# Side-chain swaps in a minibinder against a plant ACT-like domain

The target was an ACT-like domain-containing bHLH transcription factor from rosid plants, possibly just one domain of the protein.

Target sequence: MKEEESVGASASCNSSVADVQVKISGSNVIVRVISHKIVGQVSKIITVFERLSFEVLHLNISSMEDTVLYQFVVKIGLECQLSLEELAVGVQQTFCDQKMLTSTG

Starting 87-residue minibinder: LNLSAKDDKEDIKELVKSRKYLLSNTGQISLNVQEEDGVVYSMFFQRKKDGTFNISFSAPNSGISISAVVSQEELDKVFEAFEKLLQ

Here is the predicted structure of the unmutated complex.
Amino acid sequence: MKEEESVGASASCNSSVADVQVKISGSNVIVRVISHKIVGQVSKIITVFERLSFEVLHLNISSMEDTVLYQFVVKIGLECQLSLEELAVGVQQTFCDQKMLTSTG
Amino acid sequence: LNLSAKDDKEDIKELVKSRKYLLSNTGQISLNVQEEDGVVYSMFFQRKKDGTFNISFSAPNSGISISAVVSQEELDKVFEAFEKLLQ
């Protein structure tokens, strides 16, 4: 009963530019992002949440020298078909020049 | 009150960019700037149900602690001041 049943409750997508962790908490998703500071990055990440119809409830920005931690608490709007891994990848892709939506062709 | 953010222009830019979400979508936003010895300064903005905002600014090493409830117009002036610091 308390075995490894909750493996899908969180996911990570880490790269040289950012570490992204996502976790379900009830009807909310907690998204943690650790990266070097990039101006405008918060807006790019929020755009991903808006496309998913997630409502951003809380944003915490914790800055230490040239490193920043973003922690978002978002409310899941409709029944989400995206996996936590796909969400983490989607957030990670906001750190790239290419847009993940243009690659679906 | 000394909220000079010379080396933290990037942090202030993120805060300024985030304000439209605070005014329309985000219920609260905080910025915490830290060093090994703890918090250098922090800022907190929270939209209340009545359309006013709780705000606070803290710089413990400088002895600064400010809290207020402000109107939308007053909040806009705060962010205008931040924009001037970025110029």

All structures and binding changes were computed predictions, not measurements.

The binder's first strand paired with a target strand, with Q28, S30, N32 and Q34 making backbone hydrogen bonds to target L59, I61 and S63. Binder I29 and L31 rested against target L59 and I61, respectively. From the binder's first helix, D11 formed a salt bridge with target K37, E14 bonded to the backbone of target G40 and Q41, and Y21 lay against target S43 and I46. This design served as the first lead, and each mutant was built on the current lead.

## 1. E14->S/L31->M

According to the prediction, E14->S/L31->M bound worse than the starting design. Binder E14 had bonded to the target backbone and L31 had touched target I61. Serine may have been too short to replace glutamate, but the mutant could not be placed reliably.

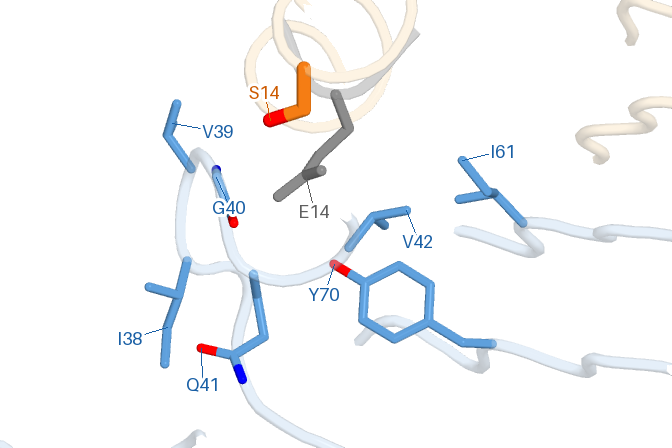
E14->S laid onto the earlier pose near target G40, Q41 and V42, with the old side chain gray, the new one orange and target residues blue. Throughout, dashed lines are the polar contacts of just the one model drawn; the text follows the consensus of the predictions, so the two can differ.

## 2. D11->E/I29->L/S30->K

D11->E/I29->L/S30->K was expected to lower affinity sharply. The original residues had engaged target K37, L59 and N60, respectively. No dependable pose emerged, so the effects of the longer acid, shifted branch and added positive charge stayed unresolved.

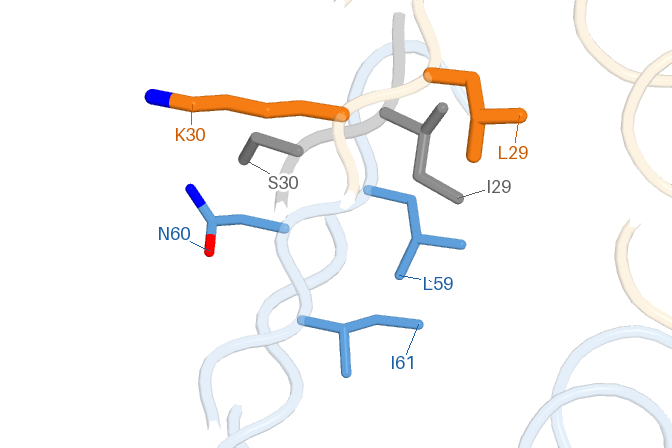
S30->K and I29->L beside target L59, N60 and I61.

## 3. D11->N/G27->A

The computed change for D11->N/G27->A was a large increase in binding. Binder N11 traded the salt bridge to target K37 for a hydrogen bond and still bonded to target S63. Where G27 had only grazed the target, A27 made a backbone bond to target L57, and neighboring binder T26 gained one to target V56.

Alanine is less flexible than glycine and may have steadied this longer strand pairing, although neither swap was tested alone. This mutant became the current lead.

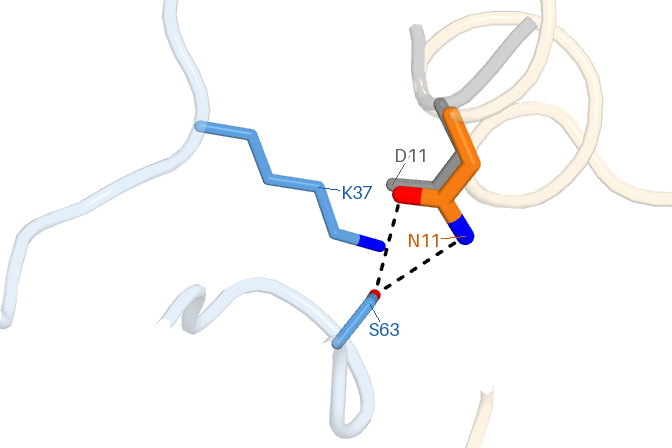
D11->N with target K37 and S63.

## 4. E14->L/K17->F/K20->R

With E14->L/K17->F/K20->R, predicted binding was far poorer than the current lead's. L14 reached target I61 but gave up glutamate's bonds to the backbone of target G40 and V42. Like the lysines they replaced, F17 only brushed the target and R20 found no lasting partner. Polar contacts had apparently been sacrificed for little new packing.

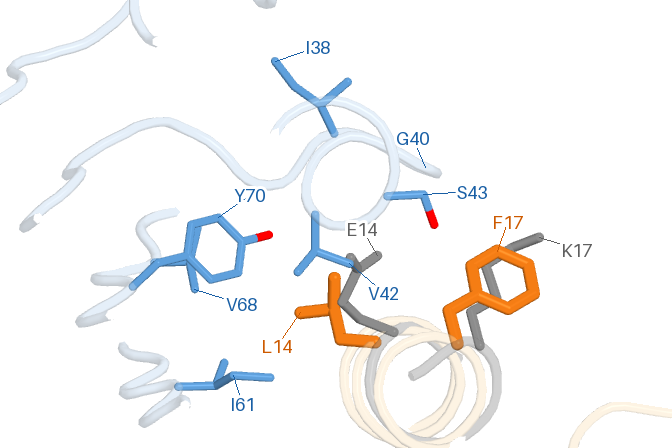
E14->L and K17->F near target G40, V42, S43 and I61.

## 5. Q28->Y/S30->N/R47->L

Modeling suggested that Q28->Y/S30->N/R47->L loosened binding greatly. Binder Q28 and S30 had sat in the paired strand, contacting target H58 and N60, while R47 had no regular target partner. Disturbed pairing was plausible, but the new pose was too uncertain to confirm it.

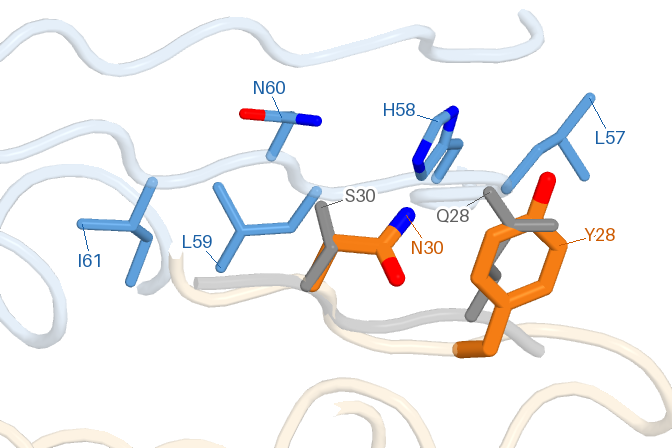
Q28->Y and S30->N opposite target H58, L59 and N60.

## 6. E14->D/Q28->R/N32->V

The predicted verdict on E14->D/Q28->R/N32->V was severely impaired binding. R28 and V32 preserved the strand's backbone bonds. The shorter D14 kept the bond to target G40 but not to V42, and binder N11 lost its bonds to target K37 and S63. Intact pairing seemed insufficient to carry the interface by itself.

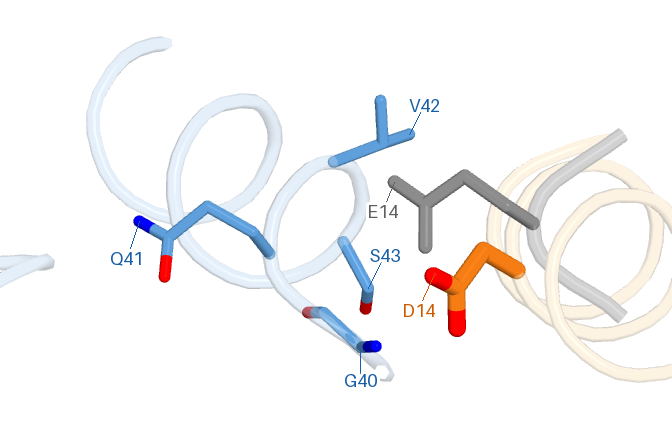
E14->D near target G40 and V42, with the old binder laid onto the new pose.

## 7. I29->L/Q34->I

The I29->L/Q34->I mutant was predicted to bind worse than the current lead. L29 still touched target L59, and I34 added contact with target M64. Binder N11 lost its bonds to target K37 and S63, which binder D8 engaged instead. This rearrangement or the changed shape at position 29 may have outweighed the added packing.

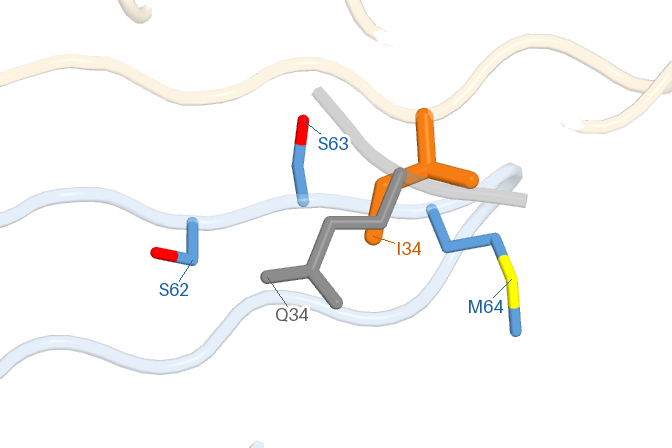
Q34->I beside target S62, S63 and M64.

## 8. Y21->V/Q28->I/Q34->I

Y21->V/Q28->I/Q34->I was expected to leave affinity about the same. V21 dropped tyrosine's hydrogen bond to target S43 and nestled against target I46 and V56. I28 maintained the pairing and I34 reached target M64, while binder T26 let go of target V56. Gains and losses may have canceled, and the swaps were not kept.

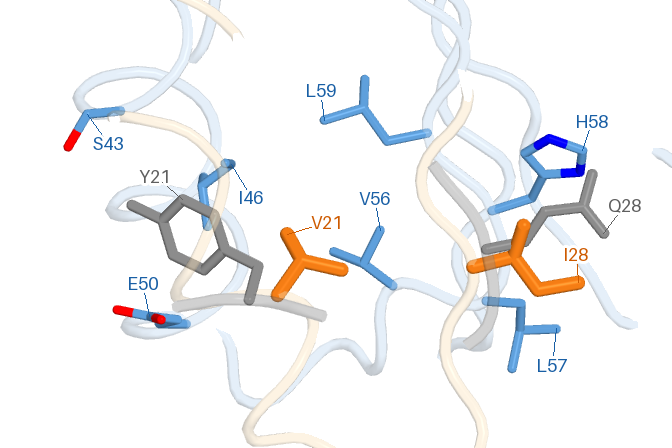
Q28->I and Y21->V with target I46, V56 and H58.

## 9. K13->Y/Y21->L/S30->L

For K13->Y/Y21->L/S30->L, computed binding was essentially unchanged. Y13 retained the contact with target V39, and L21 spread across target I46, V56 and L59. L30 leaned on target N60 in place of serine's hydrogen bond, suggesting that this bond was dispensable here. The current lead stayed.

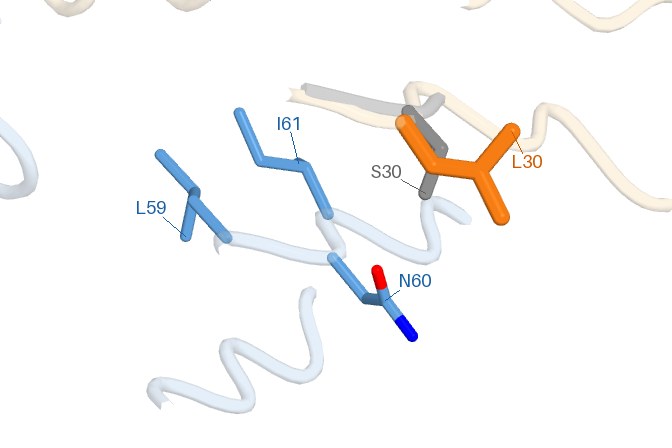
S30->L opposite target L59, N60 and I61.

## 10. N25->I/S30->Y/L31->Y

After N25->I/S30->Y/L31->Y, binding was expected to be much poorer. Binder N25 had been peripheral, whereas S30 and L31 had met target N60 and I61. Adjacent tyrosines might have crowded the paired strands, though there was no trustworthy pose to check.

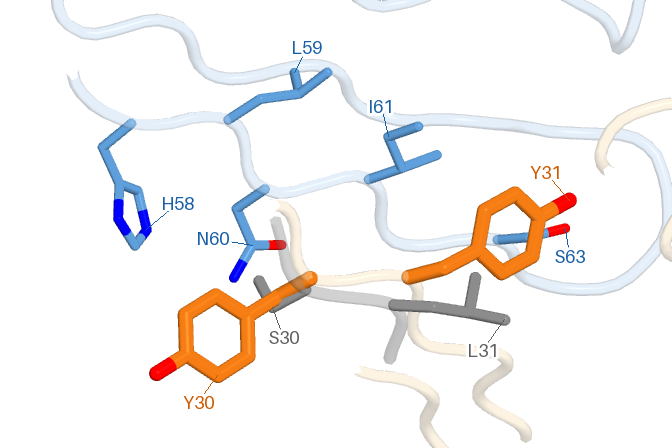
S30->Y and L31->Y near target L59, N60 and I61.

## 11. N11->K/I29->H/L31->I

The model indicated that N11->K/I29->H/L31->I weakened binding greatly, and it left the binder's placement uncertain. Lysine at position 11 could have repelled target K37, to which asparagine had bonded. Histidine also put a polar ring where I29 had met the hydrophobic target L59.

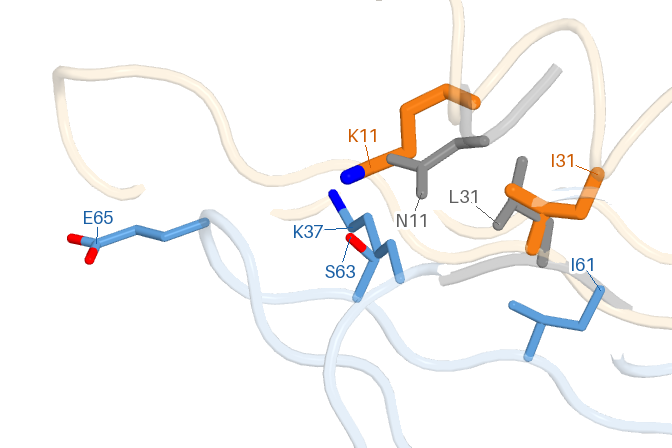
N11->K and L31->I laid onto the earlier pose near target K37, I61 and S63.

## 12. S18->D/Y21->Q/Q28->W

For S18->D/Y21->Q/Q28->W, the prediction was a major impairment. Binder S18 had lain near target V42 and L59, Y21 on target I46, and Q28 on target H58. An acid and an amide probably suited that hydrophobic patch poorly, but the new contacts could not be assigned.

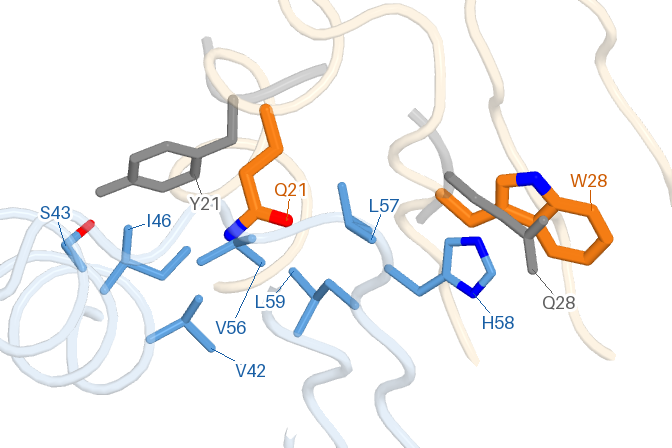
Q28->W and Y21->Q laid onto the earlier pose near target S43, I46 and H58.

## 13. K13->Y/K17->A/A27->L

According to the prediction, K13->Y/K17->A/A27->L bound far worse than the current lead, and no reliable complex was found. Y13 had been tolerated in mutant 9, and K17 had only skimmed target V39 and G40. Suspicion fell tentatively on leucine's bulk at position 27, where alanine had paired with target L57.

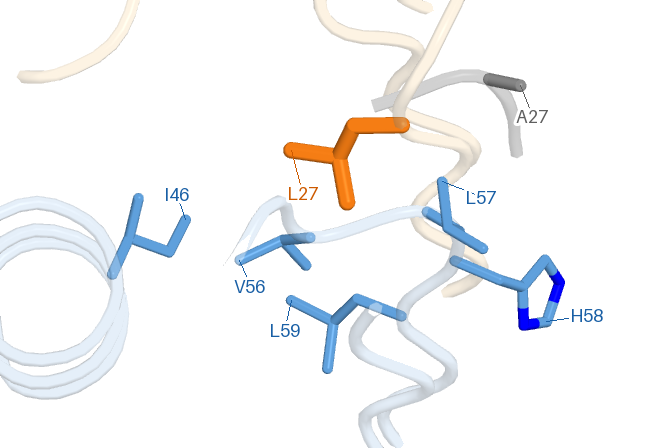
A27->L near target V56, L57 and H58.

## 14. A27->Q/L31->V/Q34->M

A27->Q/L31->V/Q34->M was expected to reduce affinity steeply. The replaced residues had contacted target L57, I61 and S63, respectively. Enlarging position 27 or shortening position 31 could have spoiled the strand's fit, but the uncertain pose supported no firm explanation.

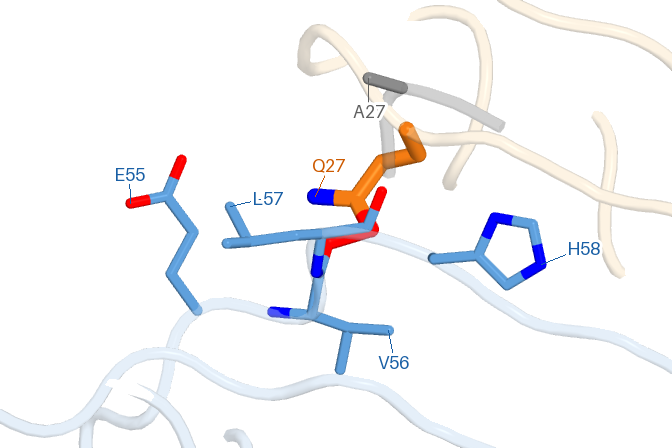
A27->Q beside target E55, V56, L57 and H58.

## 15. K17->F/Y21->V/Q28->I

Computed binding increased with K17->F/Y21->V/Q28->I. F17 settled onto target V39 and G40, which lysine had hardly reached. V21 touched target I46 and V56, and I28 kept glutamine's strand contacts. Binder K20 now lay against target I46, while T26 lost contacts.

Broader hydrophobic packing along the helix probably helped. Mutant 8 had shared V21 and I28 without a gain, which pointed toward F17, although it also differed at position 34. All three swaps were carried into the current lead.

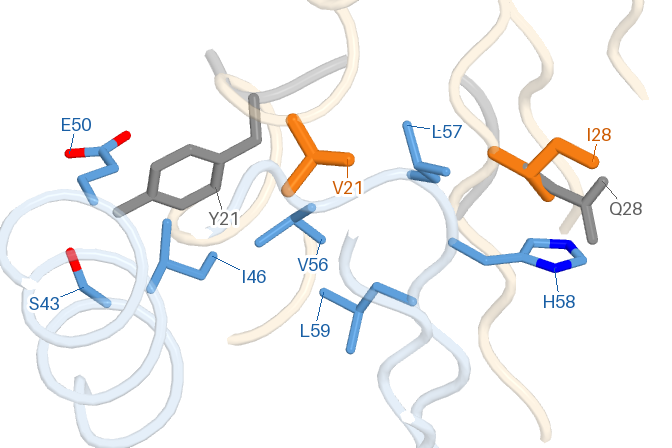
Q28->I and Y21->V against target I46, V56 and H58.

## 16. E14->N/F17->Y/V21->L

With E14->N/F17->Y/V21->L, predicted binding was comparable to the current lead's. N14 touched target I61 in place of glutamate's hydrogen bonds, Y17 shifted to target S43 and I46, and L21 kept only target I46. Binder N11 lost its bonds, but T26 regained target V56 and H58, perhaps compensating. These swaps were not retained.

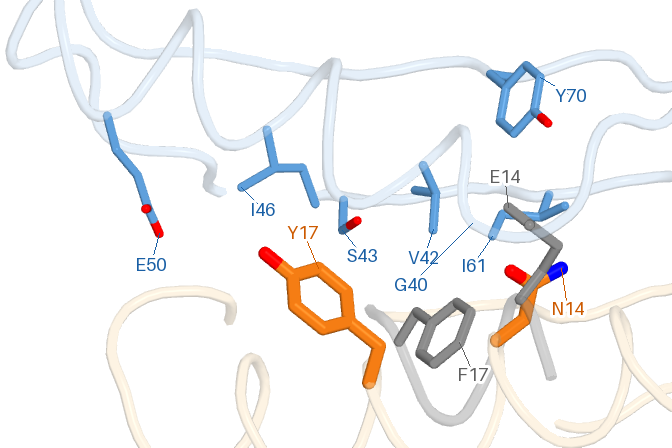
E14->N and F17->Y near target S43, I46 and I61.

## 17. I28->Y/L31->I

The modeled complex suggested that I28->Y/L31->I loosened binding greatly. Yet Y28 kept the pairing and added a hydrogen bond to target H58, and I31 still touched target I61. Binder E14 lost its bond to target G40 and its packing with target V42, but the contacts did not explain so large a drop.

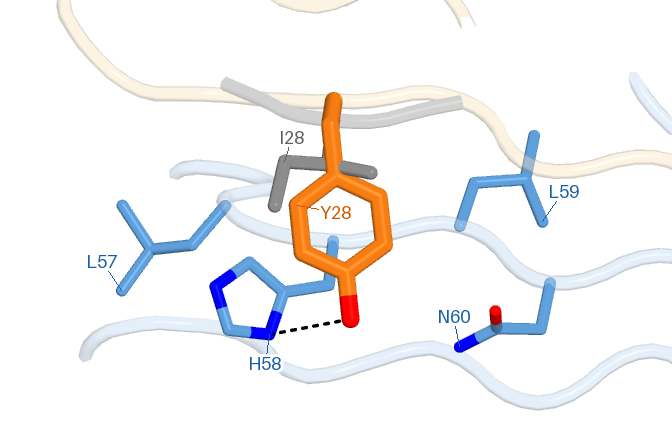
I28->Y opposite target L57, H58 and L59.

## 18. E14->L/K20->R/Q34->I

The predicted verdict on E14->L/K20->R/Q34->I was improved binding. L14 exchanged glutamate's hydrogen bonds for packing against target K37, I61 and Y70. R20 kept lysine's salt bridge to target E50 and added hydrogen bonds to target S43 and T47, as arginine's multiple donors allow. I34 gained contact with target M64.

L14 and R20 had fared badly in mutant 4, where R20 lacked a partner. The smaller V21 may now have let the helix seat differently, though positions 28 and 34 also differed. This mutant became the current lead.

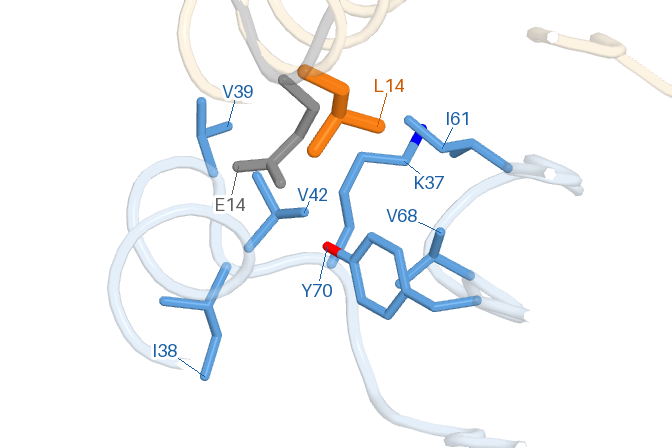
E14->L among target K37, I61 and Y70.

## 19. A27->L/S30->D/L31->K

The A27->L/S30->D/L31->K mutant was predicted to bind far worse, and it had no credible pose. It added bulk near target V56 and L57 and put charges where S30 and L31 had met target N60 and I61. Burying lysine against isoleucine would probably have been costly.

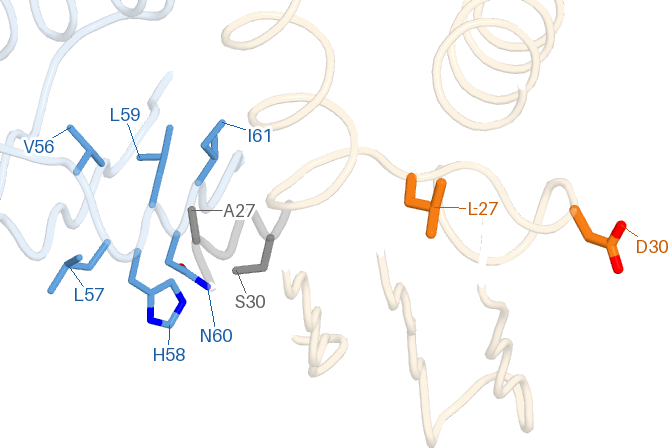
S30->D and A27->L laid onto the earlier pose near target L57, N60 and I61.

## The final design and what the target favored

Mutant 18 was the best overall, with a confidently modeled interface and far better predicted binding than the start.

Final sequence: LNLSAKDDKENIKLLVFSRRVLLSNTAIISLNVIEEDGVVYSMFFQRKKDGTFNISFSAPNSGISISAVVSQEELDKVFEAFEKLLQ

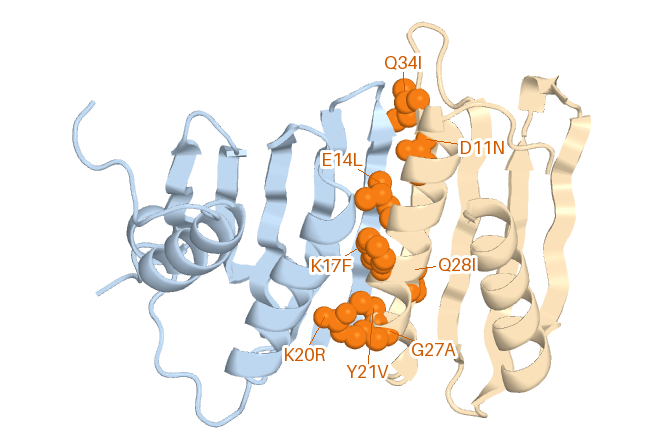
The final complex, with the target pale blue, the binder pale orange and side chains that differ from the start as orange spheres.

It carried D11->N/E14->L/K17->F/K20->R/Y21->V/G27->A/Q28->I/Q34->I. Its swaps beyond mutant 3 were exactly those of mutant 4, a large predicted loss, plus those of the neutral mutant 8. A swap's value therefore depended on its context, and none was tested alone.

The predictions favored a binder strand paired along target L57 to S63. They preferred a small alanine at binder position 27 and strand-friendly isoleucines at 28 and 34, against target H58 and M64. Binder I29 and L31 were best left on target L59 and I61, since every mutant that changed either one fell behind, even with similar side chains. Position 30 accommodated serine or leucine.

On the binder helix, the predictions favored a neutral amide at 11 for target K37 and S63, leucine at 14 for target I61 and Y70, and phenylalanine at 17 over target V39 and G40. These went together with arginine at 20 for target S43, T47 and E50, and a compact hydrophobic residue at 21 for target I46 and V56. The predictions argued against bulk at binder position 27, aromatics or arginine at 28, and charges at 18, 30 or 31.